# Design review: a minibinder against the hydrolase PuuD

The target is gamma-glutamyl-gamma-aminobutyrate hydrolase PuuD, an enzyme of bacterial putrescine breakdown. The binder is a 93-residue helical minibinder. All structures and affinity rankings here are computed; no binding measurement supports them.

Target sequence: MRIGISQRVEVVASYGEHRDCLDQQWFRFLEAQGFTPVPIPNSLSNLNEWLASTGIEGLILSGGNDLTHLPDSINTSAERDETERTLLSLARERGWPVIGVCRGLQMMNVWLGGQLTPVSGHTAVRHAVTPTEQTNSWFRPYQDVNSFHNWGISPEGLVAELIPQLLSPEGDIEAYVHRSLPWAGIMWHPEREAPFTERDKQLFNCIFRGTPCKH

Starting binder sequence: GYYGYDYGSDYDYSEADFKEIYEKFLEILEKMKKLFGRIREDDLYDAMQDIARDLSARNAEKFVEYMKKNGADEEDIEIAEQIYEAKVRRARR

The predicted pose of the binder on its target:
Amino acid sequence: MRIGISQRVEVVASYGEHRDCLDQQWFRFLEAQGFTPVPIPNSLSNLNEWLASTGIEGLILSGGNDLTHLPDSINTSAERDETERTLLSLARERGWPVIGVCRGLQMMNVWLGGQLTPVSGHTAVRHAVTPTEQTNSWFRPYQDVNSFHNWGISPEGLVAELIPQLLSPEGDIEAYVHRSLPWAGIMWHPEREAPFTERDKQLFNCIFRGTPCKH
Amino acid sequence: GYYGYDYGSDYDYSEADFKEIYEKFLEILEKMKKLFGRIREDDLYDAMQDIARDLSARNAEKFVEYMKKNGADEEDIEIAEQIYEAKVRRARR
């Protein structure tokens, strides 16, 4: 199964070169599960035709870069934001499963009309997560996650189409699913675990292969 | 004991305050290395934004000056300058 994965942008300040970048651990994580990762460029003038030629059947929105509309944002790429908005529109039209990771979780909520809130104390930590009454079986094994973000989603900022699955100790959204689309969002980084966890692998298999997961 | 942050717009931070802020930034980076095994460019941005979030534009400018005077890494200085510039833009609205 070919899975498109969005990339962060790094700018070489001394001469202004824009580079599409993706942690190599994403390729290891996906390949180990039998997926074919396809990195998606941020610079294409005709993304729709490019996607049609690749045979992508699912989408990951990766982490990194802040969304451009956020106050005081500096580590941003307007091209990435526009690319990811187009990807979400096409994924909905084509019925693709989608997983948004960290920034990707934030982008999906904002794209649906939701809001972000600033958070503190969520850089370079692990913290507990708790289920809700609507938590699916594949999210219930989670007890803690890694954390590295300055923006979160409060229950009030989450759009009605997104169903909370895991909460932080402060009550902010750490995971959600879409009520009708095969879409999930997670605030932690599966690609940064050492070693990769079986619960993360199982989550990705459940979403992308369309099969209810069992513990 | 160090005297804590005051987020009032007119509070002037000392060199000792800026030293403590930069040391906190370096501590976050060390925690990232321990947790993730390495640091990415996004991690530098996130760590600097975390420690500088509540600085006024004036104190952010002084923090950049402190870093330059005290030989901070050039990439750290560049990120702090971008934070200062963003705070100036917000203050003008």

The site on the target mixes greasy and charged surface. F148, A124 and V125 offer nonpolar contact, with I74 forming a separate patch. Around them lie acids (E10, D23, D66, D72, E191) and arginines (R8, R126, R192). In the starting binder, helix 1 laid M32, L35 and F36 over the greasy centre, helix 2 brought a row of acids towards R8, R192 and T123, and helix 4 covered I74 and D72. Each design below was built on the baseline, meaning the best design so far, and replaced it only if it ranked higher.

1. The first design carried the mutations D43A and D50G, both in helix 2. D43 packed against the target's F148 and formed a salt bridge with R192; D50 packed against T123 and hydrogen-bonded to it. Predicted affinity fell sharply, and the baseline stayed. The model gave no dependable placement for the new residues, so their contacts cannot be read. Alanine cannot pair with R192, which probably contributed, though D50G may have too.

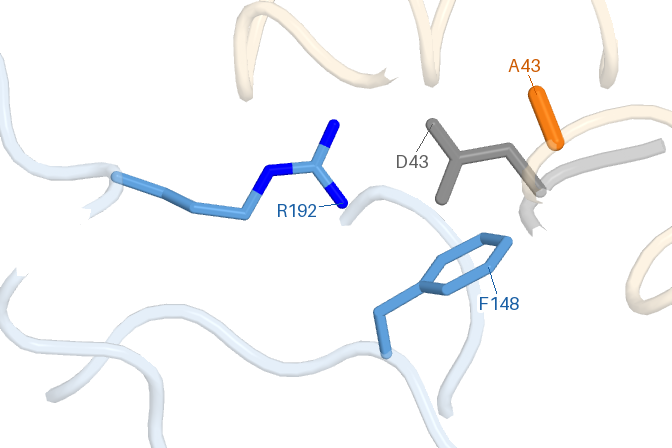
D43A near the target's F148 and R192, with the old side chain gray, the new one orange and target residues blue; the variant is laid onto the earlier design's pose. Only one of the repeated predictions is pictured each time, with dashes for its possible hydrogen bonds; the text follows the consensus of the predictions, so the two can differ.

2. Next came L35A in helix 1, R53P in helix 2 and A86V in helix 4. L35 packed against A124, V125 and R126; R53 hydrogen-bonded to the backbone of V119 and packed against S120; A86 touched D72. This design also suffered a large drop in predicted affinity and was not kept. Again the pose was too uncertain to interpret. A proline within a helix tends to disrupt it, a likely factor, but the three mutations cannot be separated.

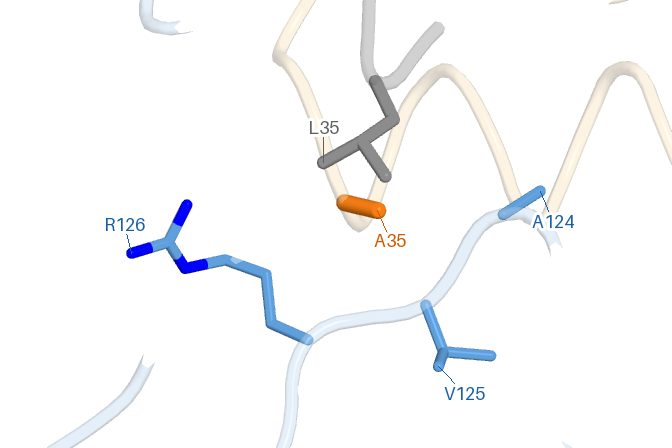
L35A beside the target's A124, V125 and R126.

3. Three helix 2 acids changed together: D42F, D43A and D46S. D42 formed a salt bridge with R8, hydrogen-bonded to N75 and packed on G64. D43 held R192 and F148. D46 packed on F148 and made a backbone hydrogen bond to N150, but sat near the like-charged D66. Predicted affinity was far lower, leaving the baseline in place. No reliable pose emerged. Losing two acids that faced arginines is a plausible cause.

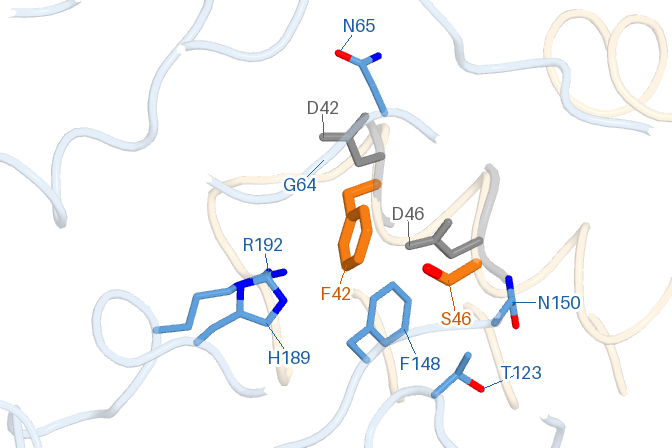
D42F and D46S near the target's G64, F148, N150 and R192, the variant laid onto the earlier design's pose.

4. The mutations here were D42E, one methylene longer with the same charge, and Q82E in helix 4, where Q82 packed on I74. The outcome was a fall in predicted affinity, so neither was carried forward. E42 kept the salt bridge with R8 but lost its contacts with G64 and N75, while E82 had only marginal contact with I74. The longer acid probably fitted this spot less well, though Q82E could share the blame.

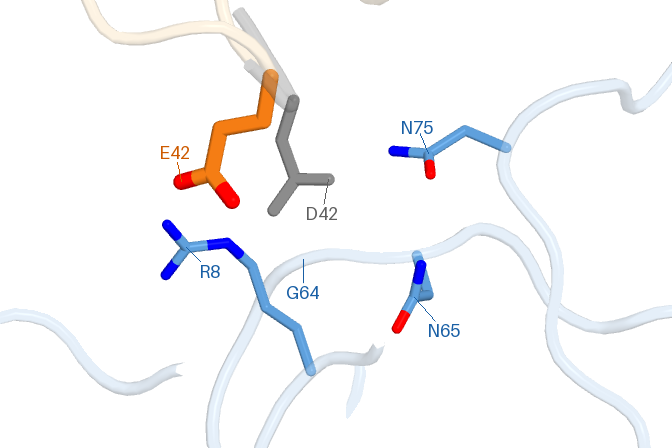
D42E beside the target's R8, G64 and N75.

5. This design replaced two helix 2 acids, with D46I and D50Y. D46 rested on F148 close to the acidic D66, and D50 hydrogen-bonded to T123. Predicted affinity rose by a large margin, and the design became the new baseline. I46 kept the F148 contact and the backbone hydrogen bond to N150; Y50 packed on S120 and T123. Nearby, I28 now reached T123 and F148. Removing a charge near D66 and adding nonpolar surface probably helped, but the pair was never split.

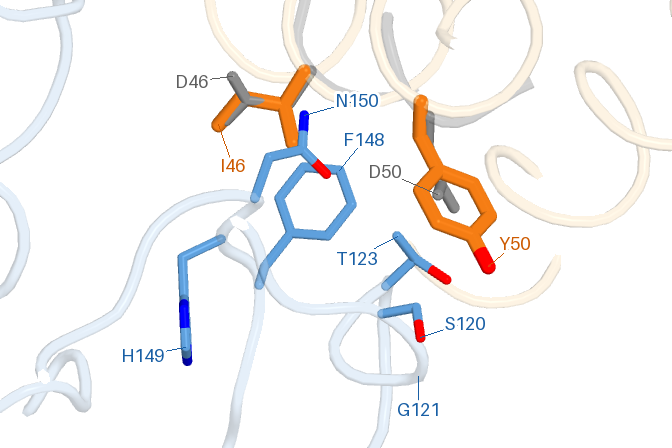
D46I and D50Y near the target's S120, T123, F148 and N150.

6. F36Y added a hydroxyl in helix 1, where F36 packed on N146 and R192. D43S shortened the acid that paired with R192 and touched F148. Predicted affinity dropped heavily, and both mutations were discarded. Y36 packed on F148 and R192, but S43 had no lasting contact with the target. D42 picked up a salt bridge with R192, evidently without making good the loss. The missing charge at 43 is the likelier reason, not a proven one.

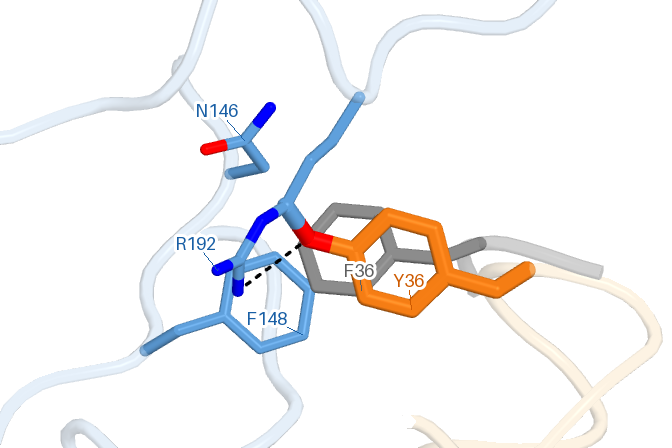
F36Y beside the target's N146, F148 and R192.

7. The mutations were K31Q, Y45H and Y50V. K31 lay at the edge of T123 and A124, Y45 packed on I74 and N75, and Y50 covered S120 and T123. The prediction was lower affinity, and the baseline held. Q31 and H45 kept their predecessors' contacts, whereas V50 made only slight contact with T123 and N150, and I28 lost T123 and F148. The smaller side chain at 50 probably left surface uncovered.

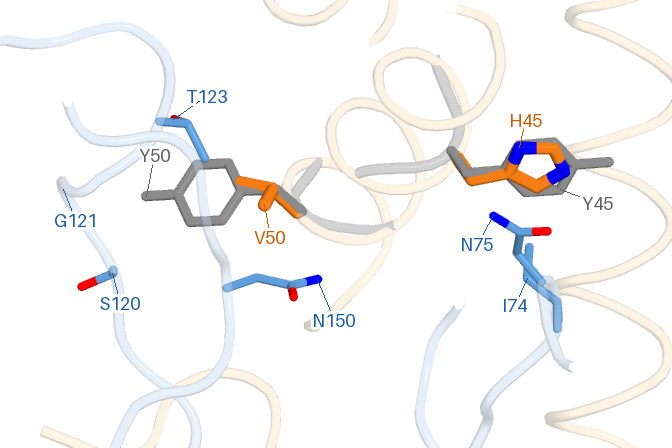
Y45H and Y50V near the target's I74, N75, S120 and T123.

8. Helix 2 took Y45K, I46Y and Q49R. Y45 packed on I74 and N75, I46 on F148, and Q49 on I74 with a hydrogen bond to D66. Predicted affinity fell a long way, so the baseline was unchanged. Yet the modelled contacts looked richer: Y46 packed on T123, F148, H149 and N150, R49 formed a salt bridge with D66, and K45 kept both its neighbours. I28 did lose T123 and F148, but the contacts do not explain so large a fall.

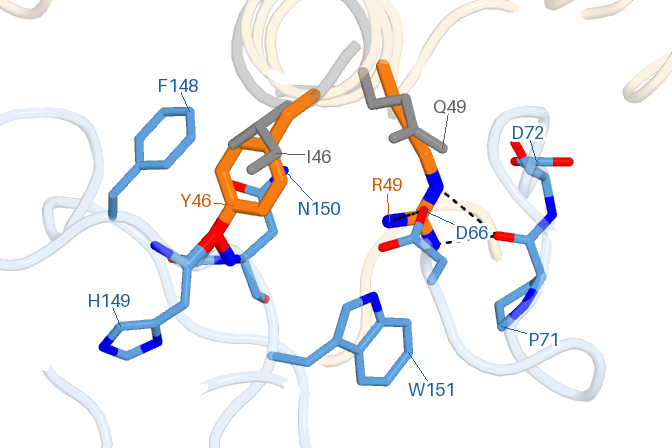
I46Y and Q49R near the target's D66, D72, F148 and N150.

9. L35V trimmed a helix 1 side chain that packed on A124, V125, R126 and N146. Q49E put an acid where Q49 hydrogen-bonded to D66 and packed on I74. This combination ranked lower in predicted affinity and went no further. V35 merely grazed V125 and N146, and E49 sat close to D66 with the same negative charge. Lost greasy surface and charge repulsion both offer a reason; their shares are unknown.

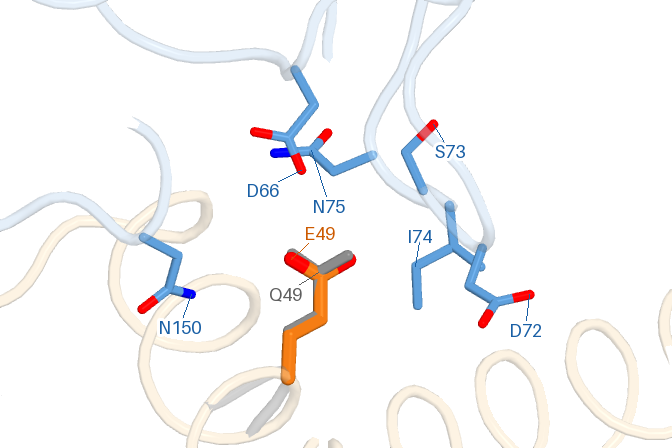
Q49E beside the target's D66, D72, I74 and N75.

10. Y50V returned, this time with E78S in helix 4. Y50 packed on S120 and T123, and E78 was only just within reach of A13. Once more predicted affinity declined, and the baseline remained. V50 packed on T123 and N150 but no longer on S120; S78 made no steady contact. Since E78 had contributed so little, the loss of aromatic surface at 50 is the more likely cause.

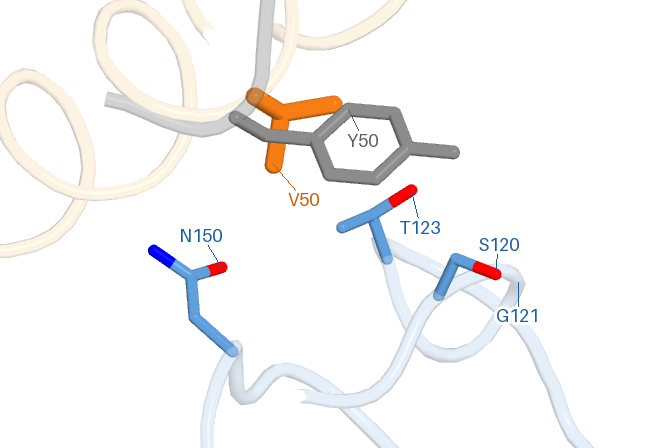
Y50V near the target's S120, T123 and N150.

11. The mutations were Y5F, in a loop away from the target; M32L, in helix 1 where M32 packed on A124 and F148; and R38Y, in the loop after it. R38 formed a salt bridge with D23 but lay near the like-charged R192. Predicted affinity rose, and all three mutations entered the baseline. L32 kept both contacts, F5 made none, and Y38 packed on and hydrogen-bonded to both D23 and R192. Easing the charge clash with R192 probably helped most, though no variant isolates it.

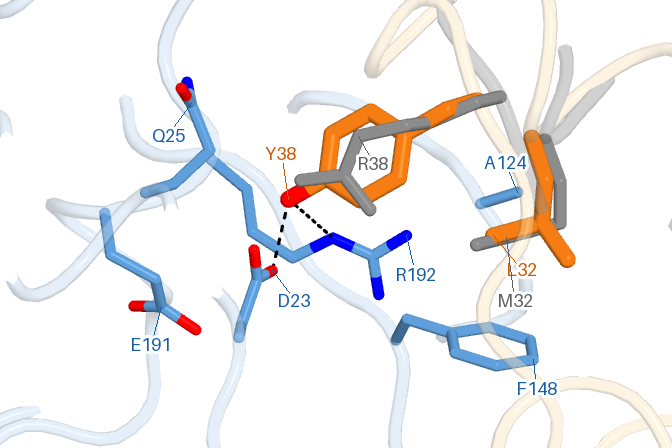
M32L and R38Y near the target's D23, A124, F148 and R192.

12. I46L and A47V adjusted greasy side chains near F148, while R53E reversed a charge. I46 packed on F148, A47 was at its margin, and R53 hydrogen-bonded to the backbone of V119 and N150. The result was a predicted loss of affinity, and the baseline was retained. L46 and V47 both packed on F148, but E53 touched nothing. The lost hydrogen bonds at 53 are the most probable reason.

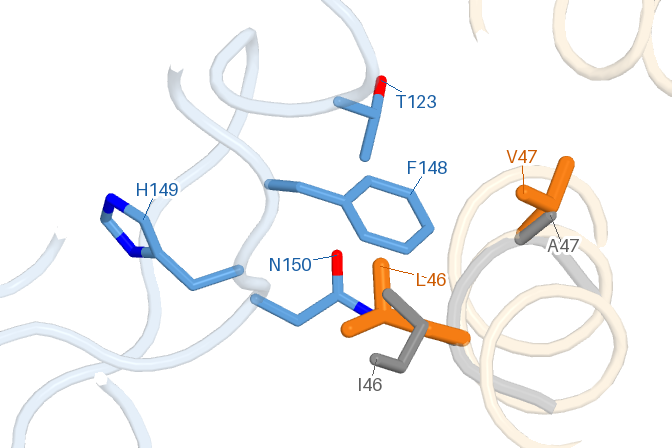
I46L and A47V near the target's T123, F148, H149 and N150.

13. Three conservative mutations followed: I39L, beside R192; Y50F, removing the hydroxyl from a residue packed on S120, T123 and N150; and I83L, on I74. Predicted affinity was about level with the baseline, which was kept. L39 and L83 held their contacts, and F50 still packed on S120 and T123, though not N150. The aromatic ring at 50 seems to matter more than its hydroxyl.

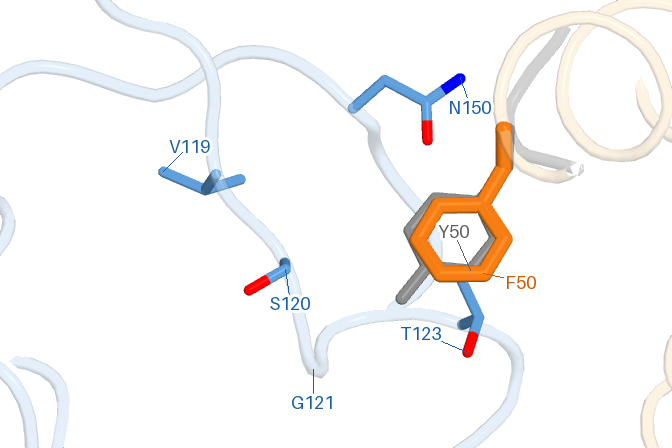
Y50F near the target's S120, T123 and N150.

14. Y3W altered a loop residue with no target contact, and R90M removed the helix 4 arginine that formed a salt bridge with D72. Predicted affinity hardly moved, and the baseline stood. W3 still touched nothing, while M90 packed on P71 and D72. That packing may have offset the lost charge pair.

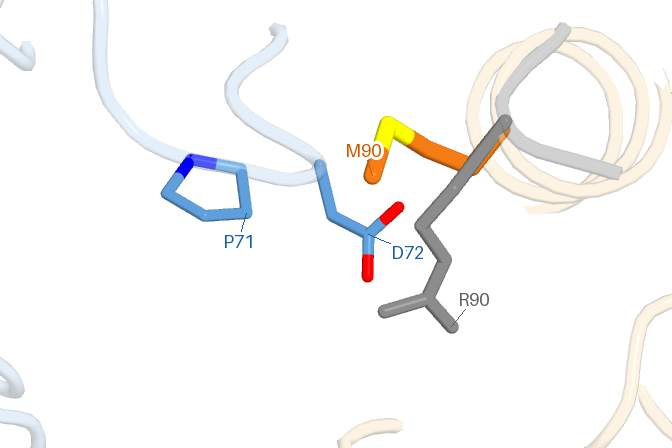
R90M beside the target's P71 and D72.

15. The mutations were L35S, Y38N and A47S. L35 packed on A124, V125, R126 and N146; Y38 packed on and hydrogen-bonded to D23 and R192; A47 lay at the edge of F148. Predicted affinity went down, and none was adopted. S35 had only faint contact with A124 and R192, N38 kept a hydrogen bond to R192 but lost D23, and S47 matched A47. Small polar side chains probably gave up too much packing.

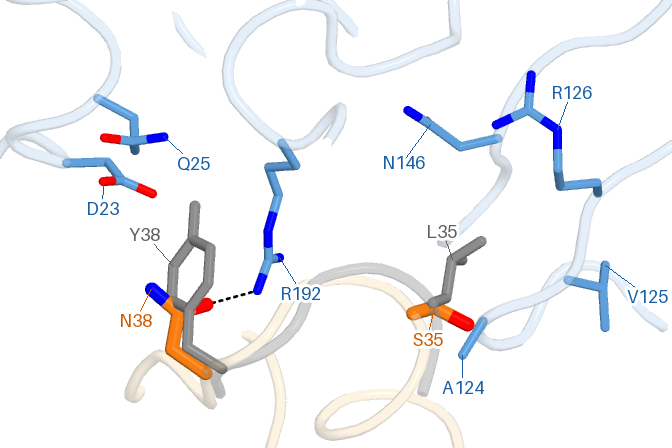
L35S and Y38N near the target's D23, A124, V125 and R192.

16. G8E, R58K and M67L all lay away from the target, and none of the original residues made a steady contact. Predicted affinity was essentially the same, so the baseline did not change. The new residues made no contacts either, which fits the flat result.

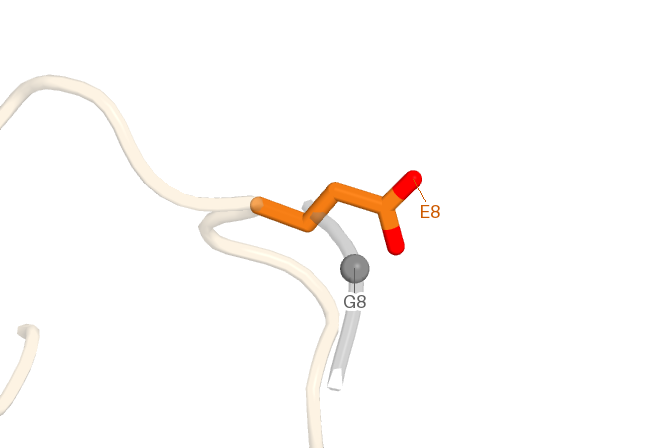
G8E, with the old binder laid onto the new pose; no target residue is close enough to be drawn.

17. L32P placed a proline in helix 1, where L32 packed on A124 and F148. Q49E came back, along with E78A. Q49 hydrogen-bonded to D66 and packed on I74; E78 barely met A13. The design lost predicted affinity and was set aside. P32 still packed on A124 and F148, E49 again sat near D66 with like charge, and A78 touched nothing. Helix disruption and repulsion are both plausible causes.

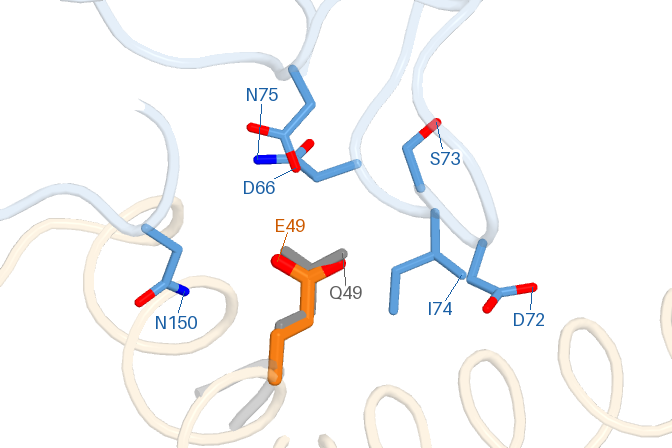
Q49E near the target's D66, D72, I74 and N75.

18. L29I changed a helix 1 residue without target contact, and Q82K changed a helix 4 residue that packed on I74. Predicted affinity stayed roughly where it was, and the baseline was kept. K82 still packed on I74, so the contact there survived the added charge.

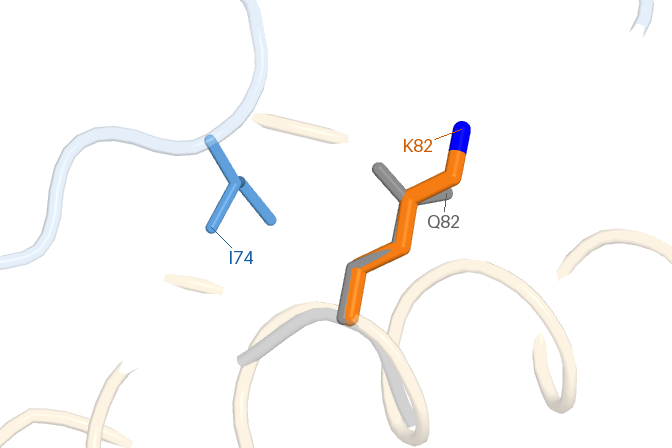
Q82K beside the target's I74.

The best design overall was therefore the one from the eleventh paragraph: the starting binder plus Y5F, M32L, R38Y, D46I and D50Y. Its predicted affinity was far above the start's.

Final binder sequence: GYYGFDYGSDYDYSEADFKEIYEKFLEILEKLKKLFGYIREDDLYIAMQYIARDLSARNAEKFVEYMKKNGADEEDIEIAEQIYEAKVRRARR

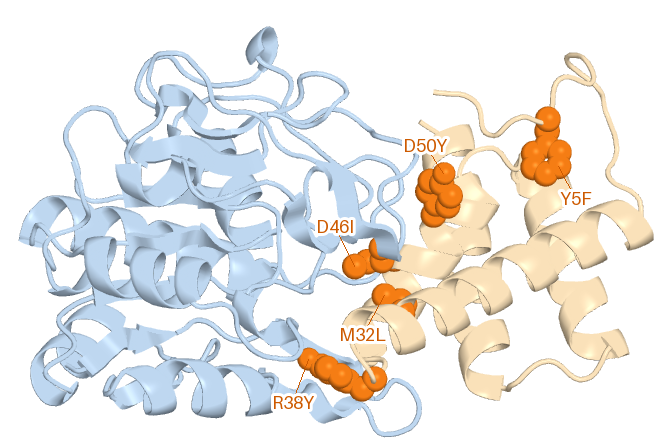
The whole final complex, target pale blue and binder pale orange, with side chains that differ from the start shown as orange spheres.

What this target wants, so far as the predictions show, is a greasy centre framed by well-placed charges. On helix 1, position 35 favored leucine: alanine, valine and serine all appeared in designs that fell, though always in company. Leucine served at 32, and F36 belongs to the same surface. On helix 2, position 50 favored a large aromatic, since phenylalanine held level while valine fell twice. Isoleucine at 46 was part of the largest gain, and designs with serine, leucine or tyrosine there fell.

The charges need matching to their neighbours. An acid at 43, facing R192, looks most important, because every design that removed it fell far. Aspartate at 42 suits R8, and arginine at 53 reaches the backbone of V119 and N150. Q49 is best left neutral beside D66: glutamate fell twice and arginine once, each time with other mutations. Tyrosine at 38 handles D23 and R192 together. Positions 82, 83 and 90, at the I74 and D72 edge, tolerated some exchanges.

The predictions therefore favor avoiding acids near D66, small side chains at 35 and 50, and prolines within the contacting helices. They also warn against counting contacts alone, as the tyrosine at 46 came in a design that gained several and still fell far.